The target is the TRM10-type SAM-dependent methyltransferase domain of tRNA (guanine(9)-N1)-methyltransferase from Eremothecium gossypii.

Target sequence: TPRVNVNQKDSGIKVIIDCAFDELMNEKEIVSLSTQITRAYSANKRENHFADVKVTSFNKRLKERFDCGLKGANYDAWKHFEFTDESALPTTNAVYLTADTDETLETLEPGTTYIVGGIVDKNRHKALCYNKAKELGIPTRRLPIGEYIKLCGRKVLTTTHVIQIMLRYFDNHDWKEAFESVLPARKLAE

Starting minibinder: EMNLYRVMLDIFDTIEPNDEEDRRKKRLLRRARNTTDPDEAERIFDEFLDFYLAVLEREGDGNYQ

This is the structural model for those sequences.
């Protein structure tokens, strides 16, 4: 598999990884989040489409991890992937993705920003991202996983999976194929 | 330049692989320690990231979607 896909097309979407939850994670969870973000960058440079990704609230132990433990990754040079200590989130042309809403996402729309919660917590903080989005007045939607495939086991996705699914959607605008191509076989019902 | 082997050891410390995963972990670590080719090192890291995510998913460690 090529390490960089020189023939990528711009999906036209923006993705924010909202990392404003540093104090809710232990040290191992911070390492896990940083690893998932690194893998998401790997996907964003290899998939057929890329998004413009921004990691926000990048200022505490997560930043220290990238500056020290992952210094050689040179995250400052990552193409289509920006890091900022600013915490502000867009409230227009934006959707906060969360499993805690009844409203499903039907399509990904160029020009729209999709916000993903940057937290690893084994679902200890119920409705955290949903409540934040409601407080800020940002519309919420969930990925339409159950509408297109039958999941086996736990219905928990990594930050990497969420981003990878969104990028795969643009290959043929087919949620089912996006889910099936990203999720491991054991999660797929047959 | 990133020290691939040490970065992988750091990250592996956050998971508890089962017997099959432990054998794959050891193989990946051995390859990382022995590689002198930057292109192979990057491929090893990518394989490692995929492996790490698979273990996280088996352990039930996930984020909101």
């Amino acid at each position: 598999t090529p390490r960089v896909n020189v023939n990528q097309k711009d999906s036209g979407i923006k993705v924010i990884i909202d990392c404003a939850f540093d104090e809710l994670m232990n040290e191992k969870e911070i390492v896990s989040l940083s690893t998932q973000i690194t893998r998401a960058y790997s996907a964003n440079k290899r998939e057929n489409h890329f998004a413009d990704v921004k990691v926000t609230s990048f200022n505490k132990r997560l930043k220290e991890r990238f500056d020290c433990g992952l210094k050689g990754a040179n995250y400052d040079a990552w193409k289509h992937f920006e890091f900022t200590d600013e915490s502000a989130l867009p409230t227009t042309n934006a959707v906060y993705l969360t499993a805690d809403t009844d409203e499903t996402l039907e399509t990904l729309e160029p020009g729209t920003t999709y916000i993903v919660g940057g937290i690893v917590d084994k679902n200890r903080h119920k409705a955290l991202c949903y409540n934040k989005a409601k407080e800020l007045g940002i519309p919420t939607r969930r990925l339409p996983i159950g509408e297109y495939i039958k999941l086996c086991g736990r219905k928990v996705l990594t930050t990497t999976h969420v981003i990878q699914i969104m990028l795969r959607y643009f290959d043929n605008h087919d949620w089912k194929e996006a889910f099936e191509s990203v999720l491991p076989a054991r999660k797929l019902a047959e | 330049e990133m020290n691939l082997y040490r970065v992988m050891l750091d990250i592996f410390d956050t998971i508890e692989p089962n017997d099959e995963e432990d054998r794959r972990k050891k193989r990946l670590l051995r390859r990382a320690r022995n590689t002198t080719d930057p292109d192979e090192a990057e491929r090893i890291f990518d394989e490692f990231l995929d492996f790490y995510l698979a273990v996280l998913e088996r352990e039930g460690d996930g984020n909101y979607q």

The structures and the effects of each sequence change are inferred by computation, not measured.

The first variant makes three substitutions in the binder: Ala54→Asp and Glu57→Met in helix 3, and Asn63→Ser in the tail. Ala54 hydrogen-bonds through its backbone to the target's Arg186, Glu57 forms salt bridges with Arg186 and Lys187, and Asn63 contacts Ile119, Leu157 and Thr159. With these swapped in, the binder is predicted to be stronger, and all three are kept. Met57 gives up the salt bridges but adds packing on the target's Leu157 and Thr158, while Ser63 hydrogen-bonds to both the side chain and backbone of Thr159. A closer fit along this loop may outweigh the lost charge pairs.

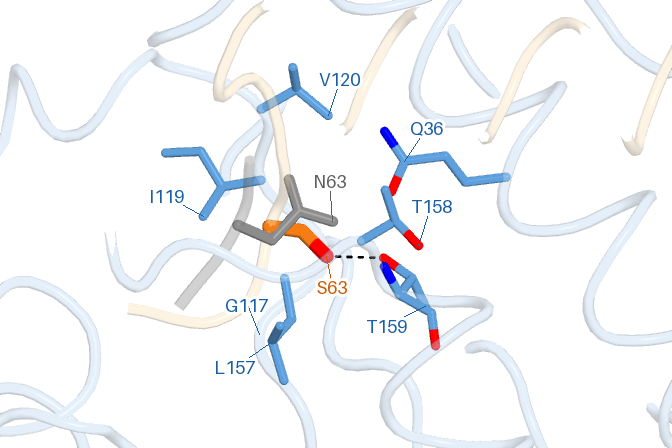
Asn63→Ser near the target's Ile119, Leu157 and Thr159, with the old side chain gray, the new one orange and target residues blue. These views use one predicted model apiece and draw its polar contacts as dashes; the text goes by what most predictions agree on, which may be fewer bonds.

Next come Val7→Ala, Leu49→His, Tyr52→Asn and Asp54→Arg. The original residues touch, respectively, the target's Leu70, Arg39, Ser32 and Thr35 together, and Arg186. The predicted effect is a large reduction in binding. No reliable placement emerges, so the cause is uncertain, though the variant removes nonpolar surface and puts an arginine where it would face the target's Arg186.

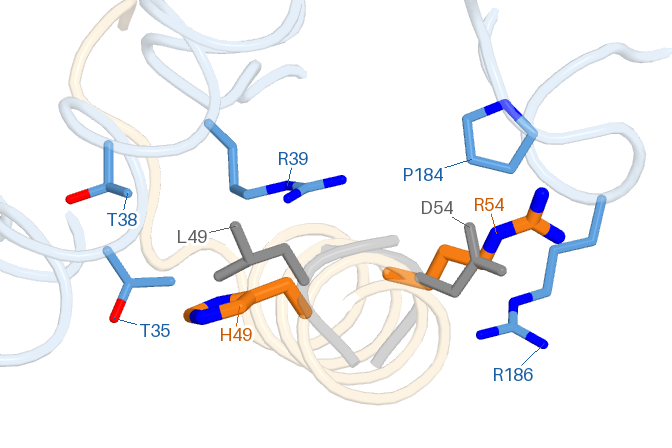
Leu49→His and Asp54→Arg, with the target's Thr35, Arg39 and Arg186.

Another variant combines Glu1→Asp, Val7→Ser, Glu42→Leu and Arg58→Met. Glu1 has no stable contact, Val7 rests on the target's Leu70, Glu42 pairs with Lys45, and Arg58 lies against Arg186. Prediction places it about level with the best design so far, and it is not adopted. Ser7 and Leu42 make little or no contact, but Met58 reaches the target's Lys187, and the binder's Glu21 and Asp46 gain salt bridges. Losses and gains may cancel.

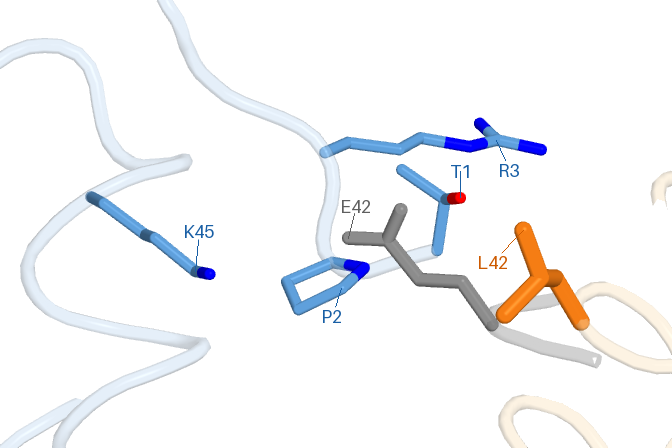
Glu42→Leu beside the target's Thr1, Arg3 and Lys45.

The following set is Asp10→Glu, Asp46→Ile, Asp61→Tyr and Gln65→Arg. Asp10, in helix 1, pairs with the target's Arg65, and Asp46 with its Arg3 and Arg46. In the tail, Asp61 lies on the target's Lys122, while Gln65 hydrogen-bonds to Thr98, Ala99 and Asp121. Here predicted binding improves, and all four are carried forward. Glu10 preserves its salt bridge, Ile46 retains only packing on the target's Arg46, Tyr61 extends to Val120, and the binder's new Arg65 pairs with Asp121. The tail's added packing and charge complementarity plausibly contribute.

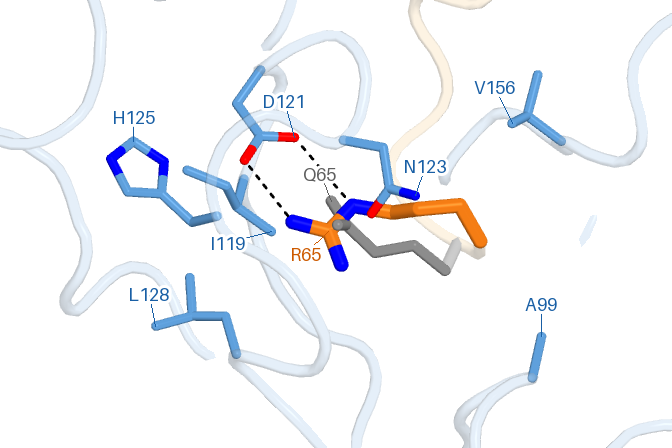
Gln65→Arg among the target's Asp121, Asn123 and Val156.

With Glu10→Asn, Glu59→Gln and Tyr64→Glu, three different environments are altered. Glu10 pairs with the target's Arg65, and Glu59 grazes Lys122 and Arg154. Tyr64 fills a largely nonpolar pocket formed by the target's Leu97, Thr98, Ala99, Leu143, Leu157 and Val162, hydrogen-bonding to the backbones of Leu143 and Leu157. This variant is predicted to bind far worse. Asn10 makes a hydrogen bond in place of the salt bridge, and Glu64 only brushes the target's Thr98 and Asn123. Burying a carboxylate among leucines is costly, which may explain the vacated pocket.

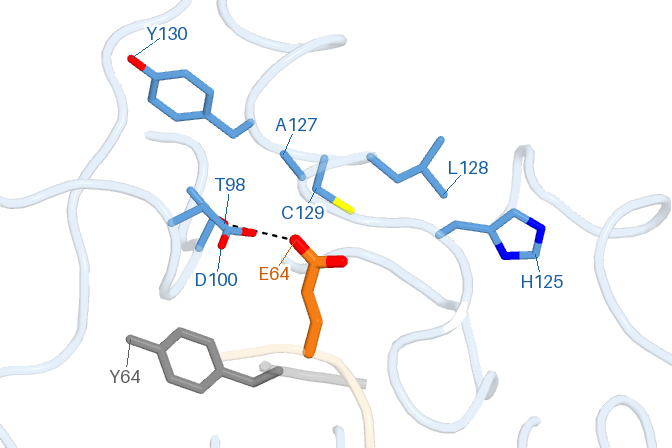
Tyr64→Glu, with the target's Thr98, Asp100 and His125.

Ser63→Ala and Tyr64→Thr change the serine bonded to the target's Thr159 and the neighboring tyrosine in the pocket. Together they give a weaker binder in the prediction. Ala63 keeps the backbone pairing with the target's Leu157 but loses both hydrogen bonds to Thr159, and Thr64 reaches only Val162. The smaller side chains apparently leave this site underfilled.

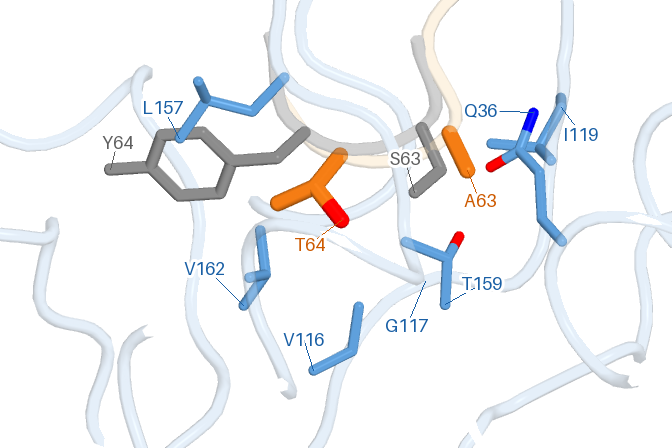
Ser63→Ala and Tyr64→Thr near the target's Leu157, Thr159 and Val162.

Val7→Leu and Leu49→Gln replace residues that rest on the target's Leu70 and Arg39, respectively. The computed verdict is reduced binding. Gln49 adds a hydrogen bond to that arginine, but Leu7 makes only glancing contacts, and the binder's Ile11 loses its contact with the target's Thr35. An exposed hydrogen bond may be poor compensation for looser packing.

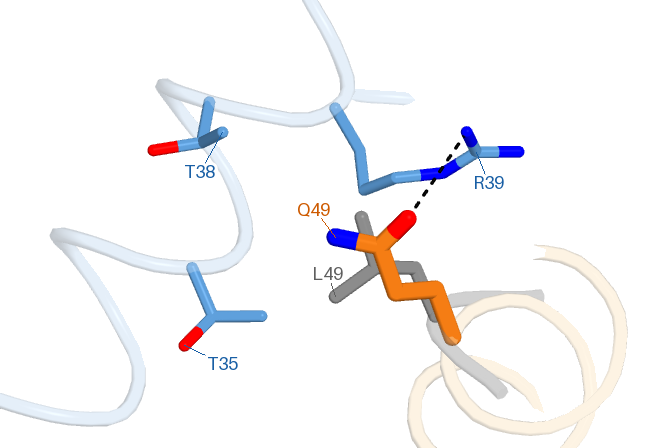
Leu49→Gln facing the target's Thr35, Thr38 and Arg39.

The next variant carries Ile46→Arg, Leu49→Tyr, Leu53→Lys and Tyr64→Trp. Ile46 and Leu49 lie on the target's Arg46 and Arg39, Leu53 nestles among Gln36, Arg39, Thr158, Thr160 and His161, and Tyr64 occupies its pocket. Modelling puts it far below the best design so far. Its position on the target cannot be established with confidence. Two new positive charges facing arginines could be responsible, as could the bulkier rings.

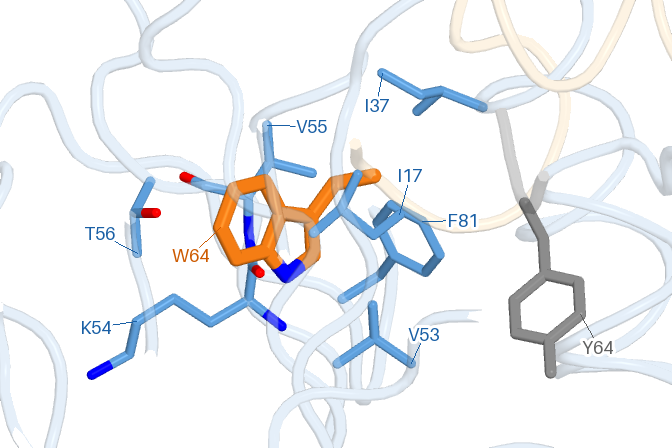
Tyr64→Trp, with the variant laid onto the earlier design's pose and the target's Ile17, Ile37 and Phe81 among the residues drawn.

Three more binder substitutions are Leu56→Tyr, Ser63→Met and Arg65→Ala. Leu56 touches the target's Gln36 and Thr158, Ser63 bonds to Leu157 and Thr159, and the terminal arginine pairs with Asp121. Predicted binding worsens sharply. Tyr56 lies instead on the target's Ser32 and Val120, Met63 trades the Thr159 hydrogen bonds for packing, and Ala65 contacts Lys155 and Val156 with no salt bridge. Even the unchanged Tyr64 loses its packing on the target's Leu157, suggesting that the tail is seated differently.

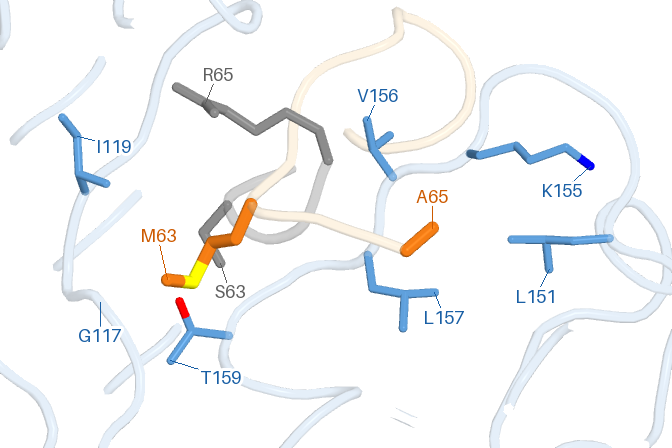
Arg65→Ala and Ser63→Met near the target's Lys155, Val156 and Thr159, with the old binder laid onto the new pose.

Val7→Leu returns alongside Leu49→Ser and Tyr64→Asp, altering the contacts with the target's Leu70, Arg39 and nonpolar pocket. The variant is expected to bind worse. Leu7 and Ser49 keep their partners, but Asp64 reaches only the target's Thr98 and Ala99. The binder's Leu53 and Leu56 also lose contacts, so reduced nonpolar burial is a likely cause.

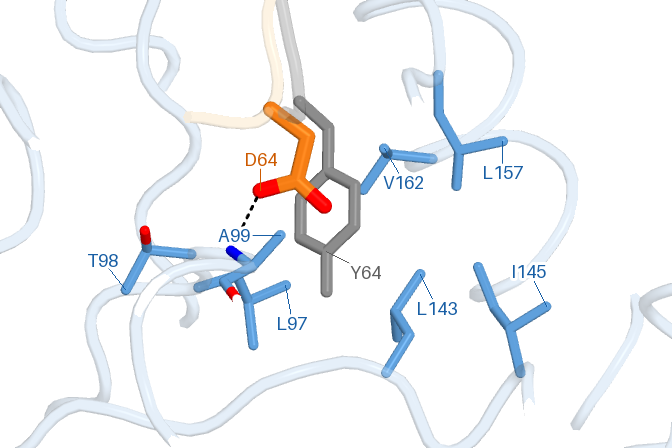
Tyr64→Asp with the target's Leu97, Thr98, Ala99 and Leu143.

Leu53→Ser and Tyr64→Arg replace the leucine between the target's Arg39 and His161 and the tyrosine in the pocket. Swapping them in yields a much weaker predicted binder. Ser53 hydrogen-bonds to both of those target residues and Arg64 pairs with Asp100, but most of the packing at the two positions disappears, as do the binder's Ser63 bonds to Thr159. The new polar contacts seem unable to replace what is lost.

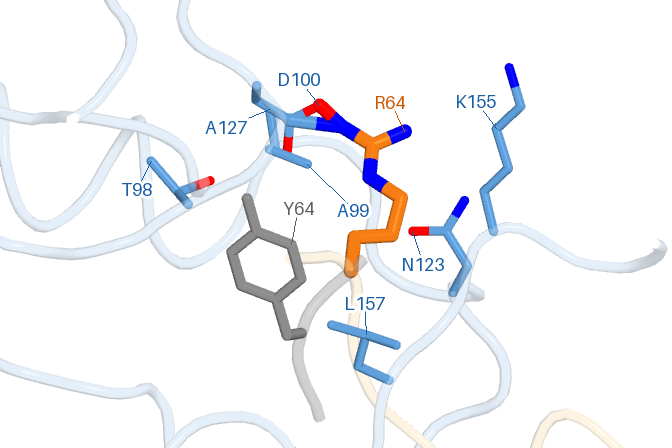
Tyr64→Arg beside the target's Ala99 and Asp100.

A further variant combines Asp13→Glu, Ile46→Leu, Tyr61→Asn and Tyr64→Asp. Asp13 makes a backbone hydrogen bond to the target's Lys28, Ile46 lies on Arg46, Tyr61 covers Val120 and Lys122, and Tyr64 fills the pocket. The prediction is a decline in binding. Leu46 adds contact with the target's Arg39, but Glu13 only skims Lys28, Asn61 loses Val120, and Asp64 hardly engages the pocket. Removing both aromatic rings from the tail probably outweighs the gain.

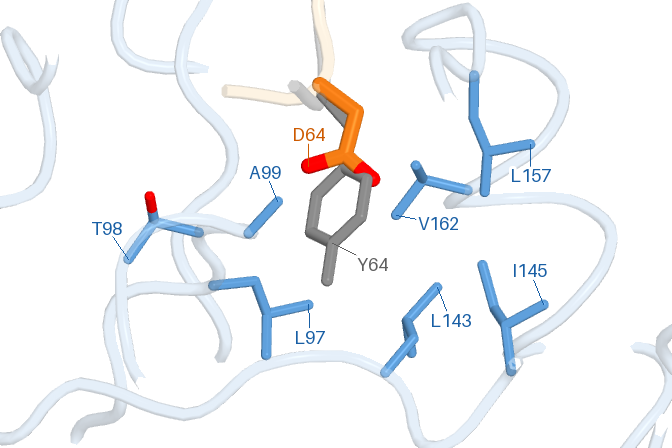
Tyr64→Asp among the target's Ala99, Leu143, Leu157 and Val162.

Asn18→Thr, in a loop, and Arg43→Glu, in helix 3, change two residues with no lasting target contact. Prediction ranks this variant above the best design so far, and both substitutions stay. Thr18 remains out of contact, whereas Glu43 forms a salt bridge with the target's Arg46. Reversing a positive charge near this basic patch is the likelier explanation, although it is not tested alone.

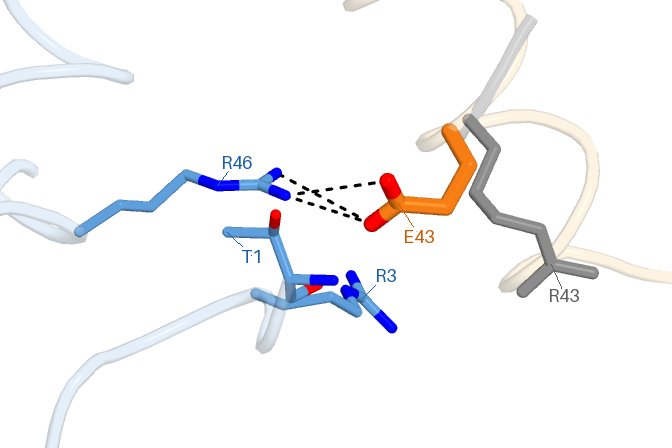
Arg43→Glu near the target's Thr1, Arg3 and Arg46.

Next are Lys26→Gln, Leu49→Met and Leu56→Ala. Lys26, in helix 2, has no persistent partner, while Leu49 touches the target's Arg39 and Leu56 its Gln36 and Thr158. Computed binding improves, and all three are retained. Met49 spreads across the target's Thr35, Thr38 and Arg39, and the binder's Tyr61 gains contact with Ser32, while Gln26 and Ala56 stay clear of the target. Flexible, nonpolar methionine may follow this helical surface better than branched leucine.

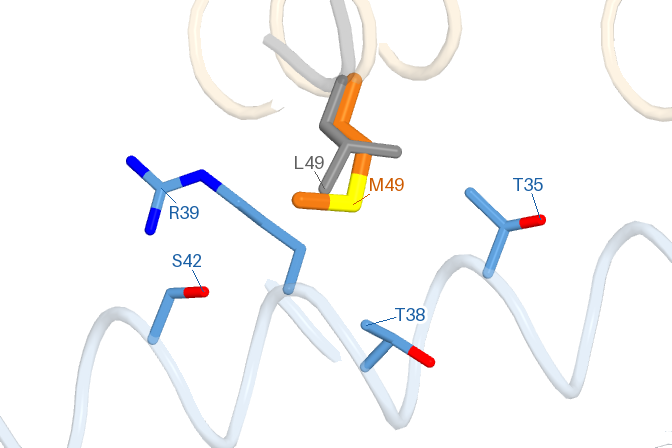
Leu49→Met against the target's Thr35, Thr38, Arg39 and Ser42.

Glu1→Asp, Asp39→Thr and Phe45→Tyr lie toward the edges of the interface. Glu1 grazes the target's Gly72, Asp39 hydrogen-bonds to the backbone of Thr1, and Phe45 lightly touches Thr38. The resulting variant is predicted to bind much worse. Asp1 and Thr39 hold no contacts, Tyr45 remains marginal, and the binder's Met2 and Arg6 let go of the target's Gly72 and Gly69. These modest changes do not readily explain so large a drop.

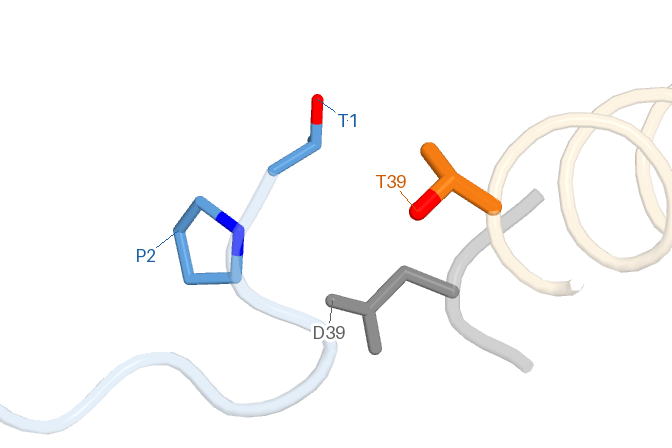
Asp39→Thr beside the target's Thr1 and Pro2.

Thr14→Pro, Asp50→Glu and Ser63→Thr affect helix 1, helix 3 and the tail. Thr14 rests on the target's Lys28 and Val31, Asp50 pairs with Arg39, and Ser63 bonds to Leu157 and Thr159. With these substitutions, the binder is predicted to be far weaker. Thr63 preserves the hydrogen bonds, but Glu50 loses the salt bridge and Pro14 loses the target's Val31. Proline may also distort helix 1, consistent with the binder's Met2 and Arg6 losing their contacts.

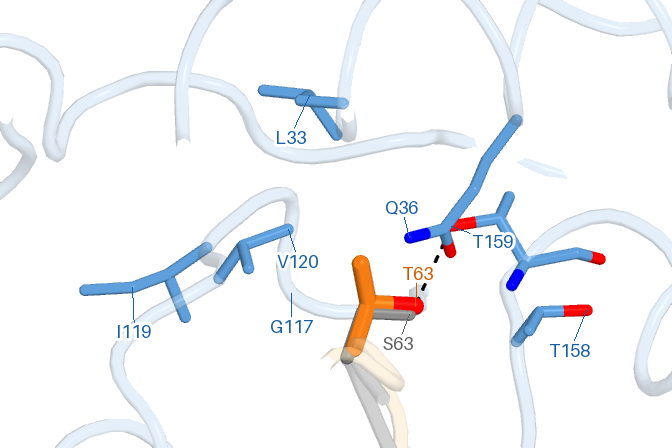
Ser63→Thr near the target's Ile119, Thr158 and Thr159.

The best design overall is the variant that introduces Lys26→Gln, Leu49→Met and Leu56→Ala on top of the substitutions retained earlier. It is predicted to bind far better than the starting design, with a confidently modelled interface.

Final sequence: EMNLYRVMLEIFDTIEPTDEEDRRKQRLLRRARNTTDPDEAEEIFIEFMDFYLDVAMREGYGSYR

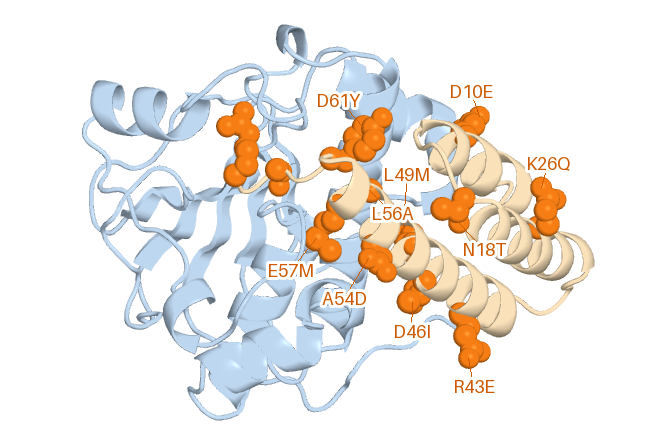
The final complex, with the target pale blue, the binder pale orange and side chains that differ from the start as orange spheres.

For this target, the predictions favor a helix that packs closely along the surface, followed by a tail anchored in the pocket around the target's Leu97, Leu143, Leu157 and Val162. Tyrosine at binder position 64 supplies both packing and hydrogen bonding there. Every variant replacing it fares worse, although each also carries other substitutions. Around it, the favored residues are serine at 63 for the target's Thr159, tyrosine at 61 for Val120 and Lys122, and arginine at 65 for Asp121.

Along binder helix 3, the predictions favor nonpolar or aromatic side chains in Ile46, Met49, Tyr52, Leu53 and Met57, bordered by the acids Glu42, Asp50 and Asp54, which pair with the target's Lys45 and Arg46, Arg39, and Arg186, respectively. Helix 1 adds packing through Val7, Ile11 and Thr14, and a salt bridge from Glu10 to the target's Arg65. They disfavor positive charges facing the target's arginines, polar replacements at binder positions 49 and 53, small or charged residues at 64, and probably proline within helix 1.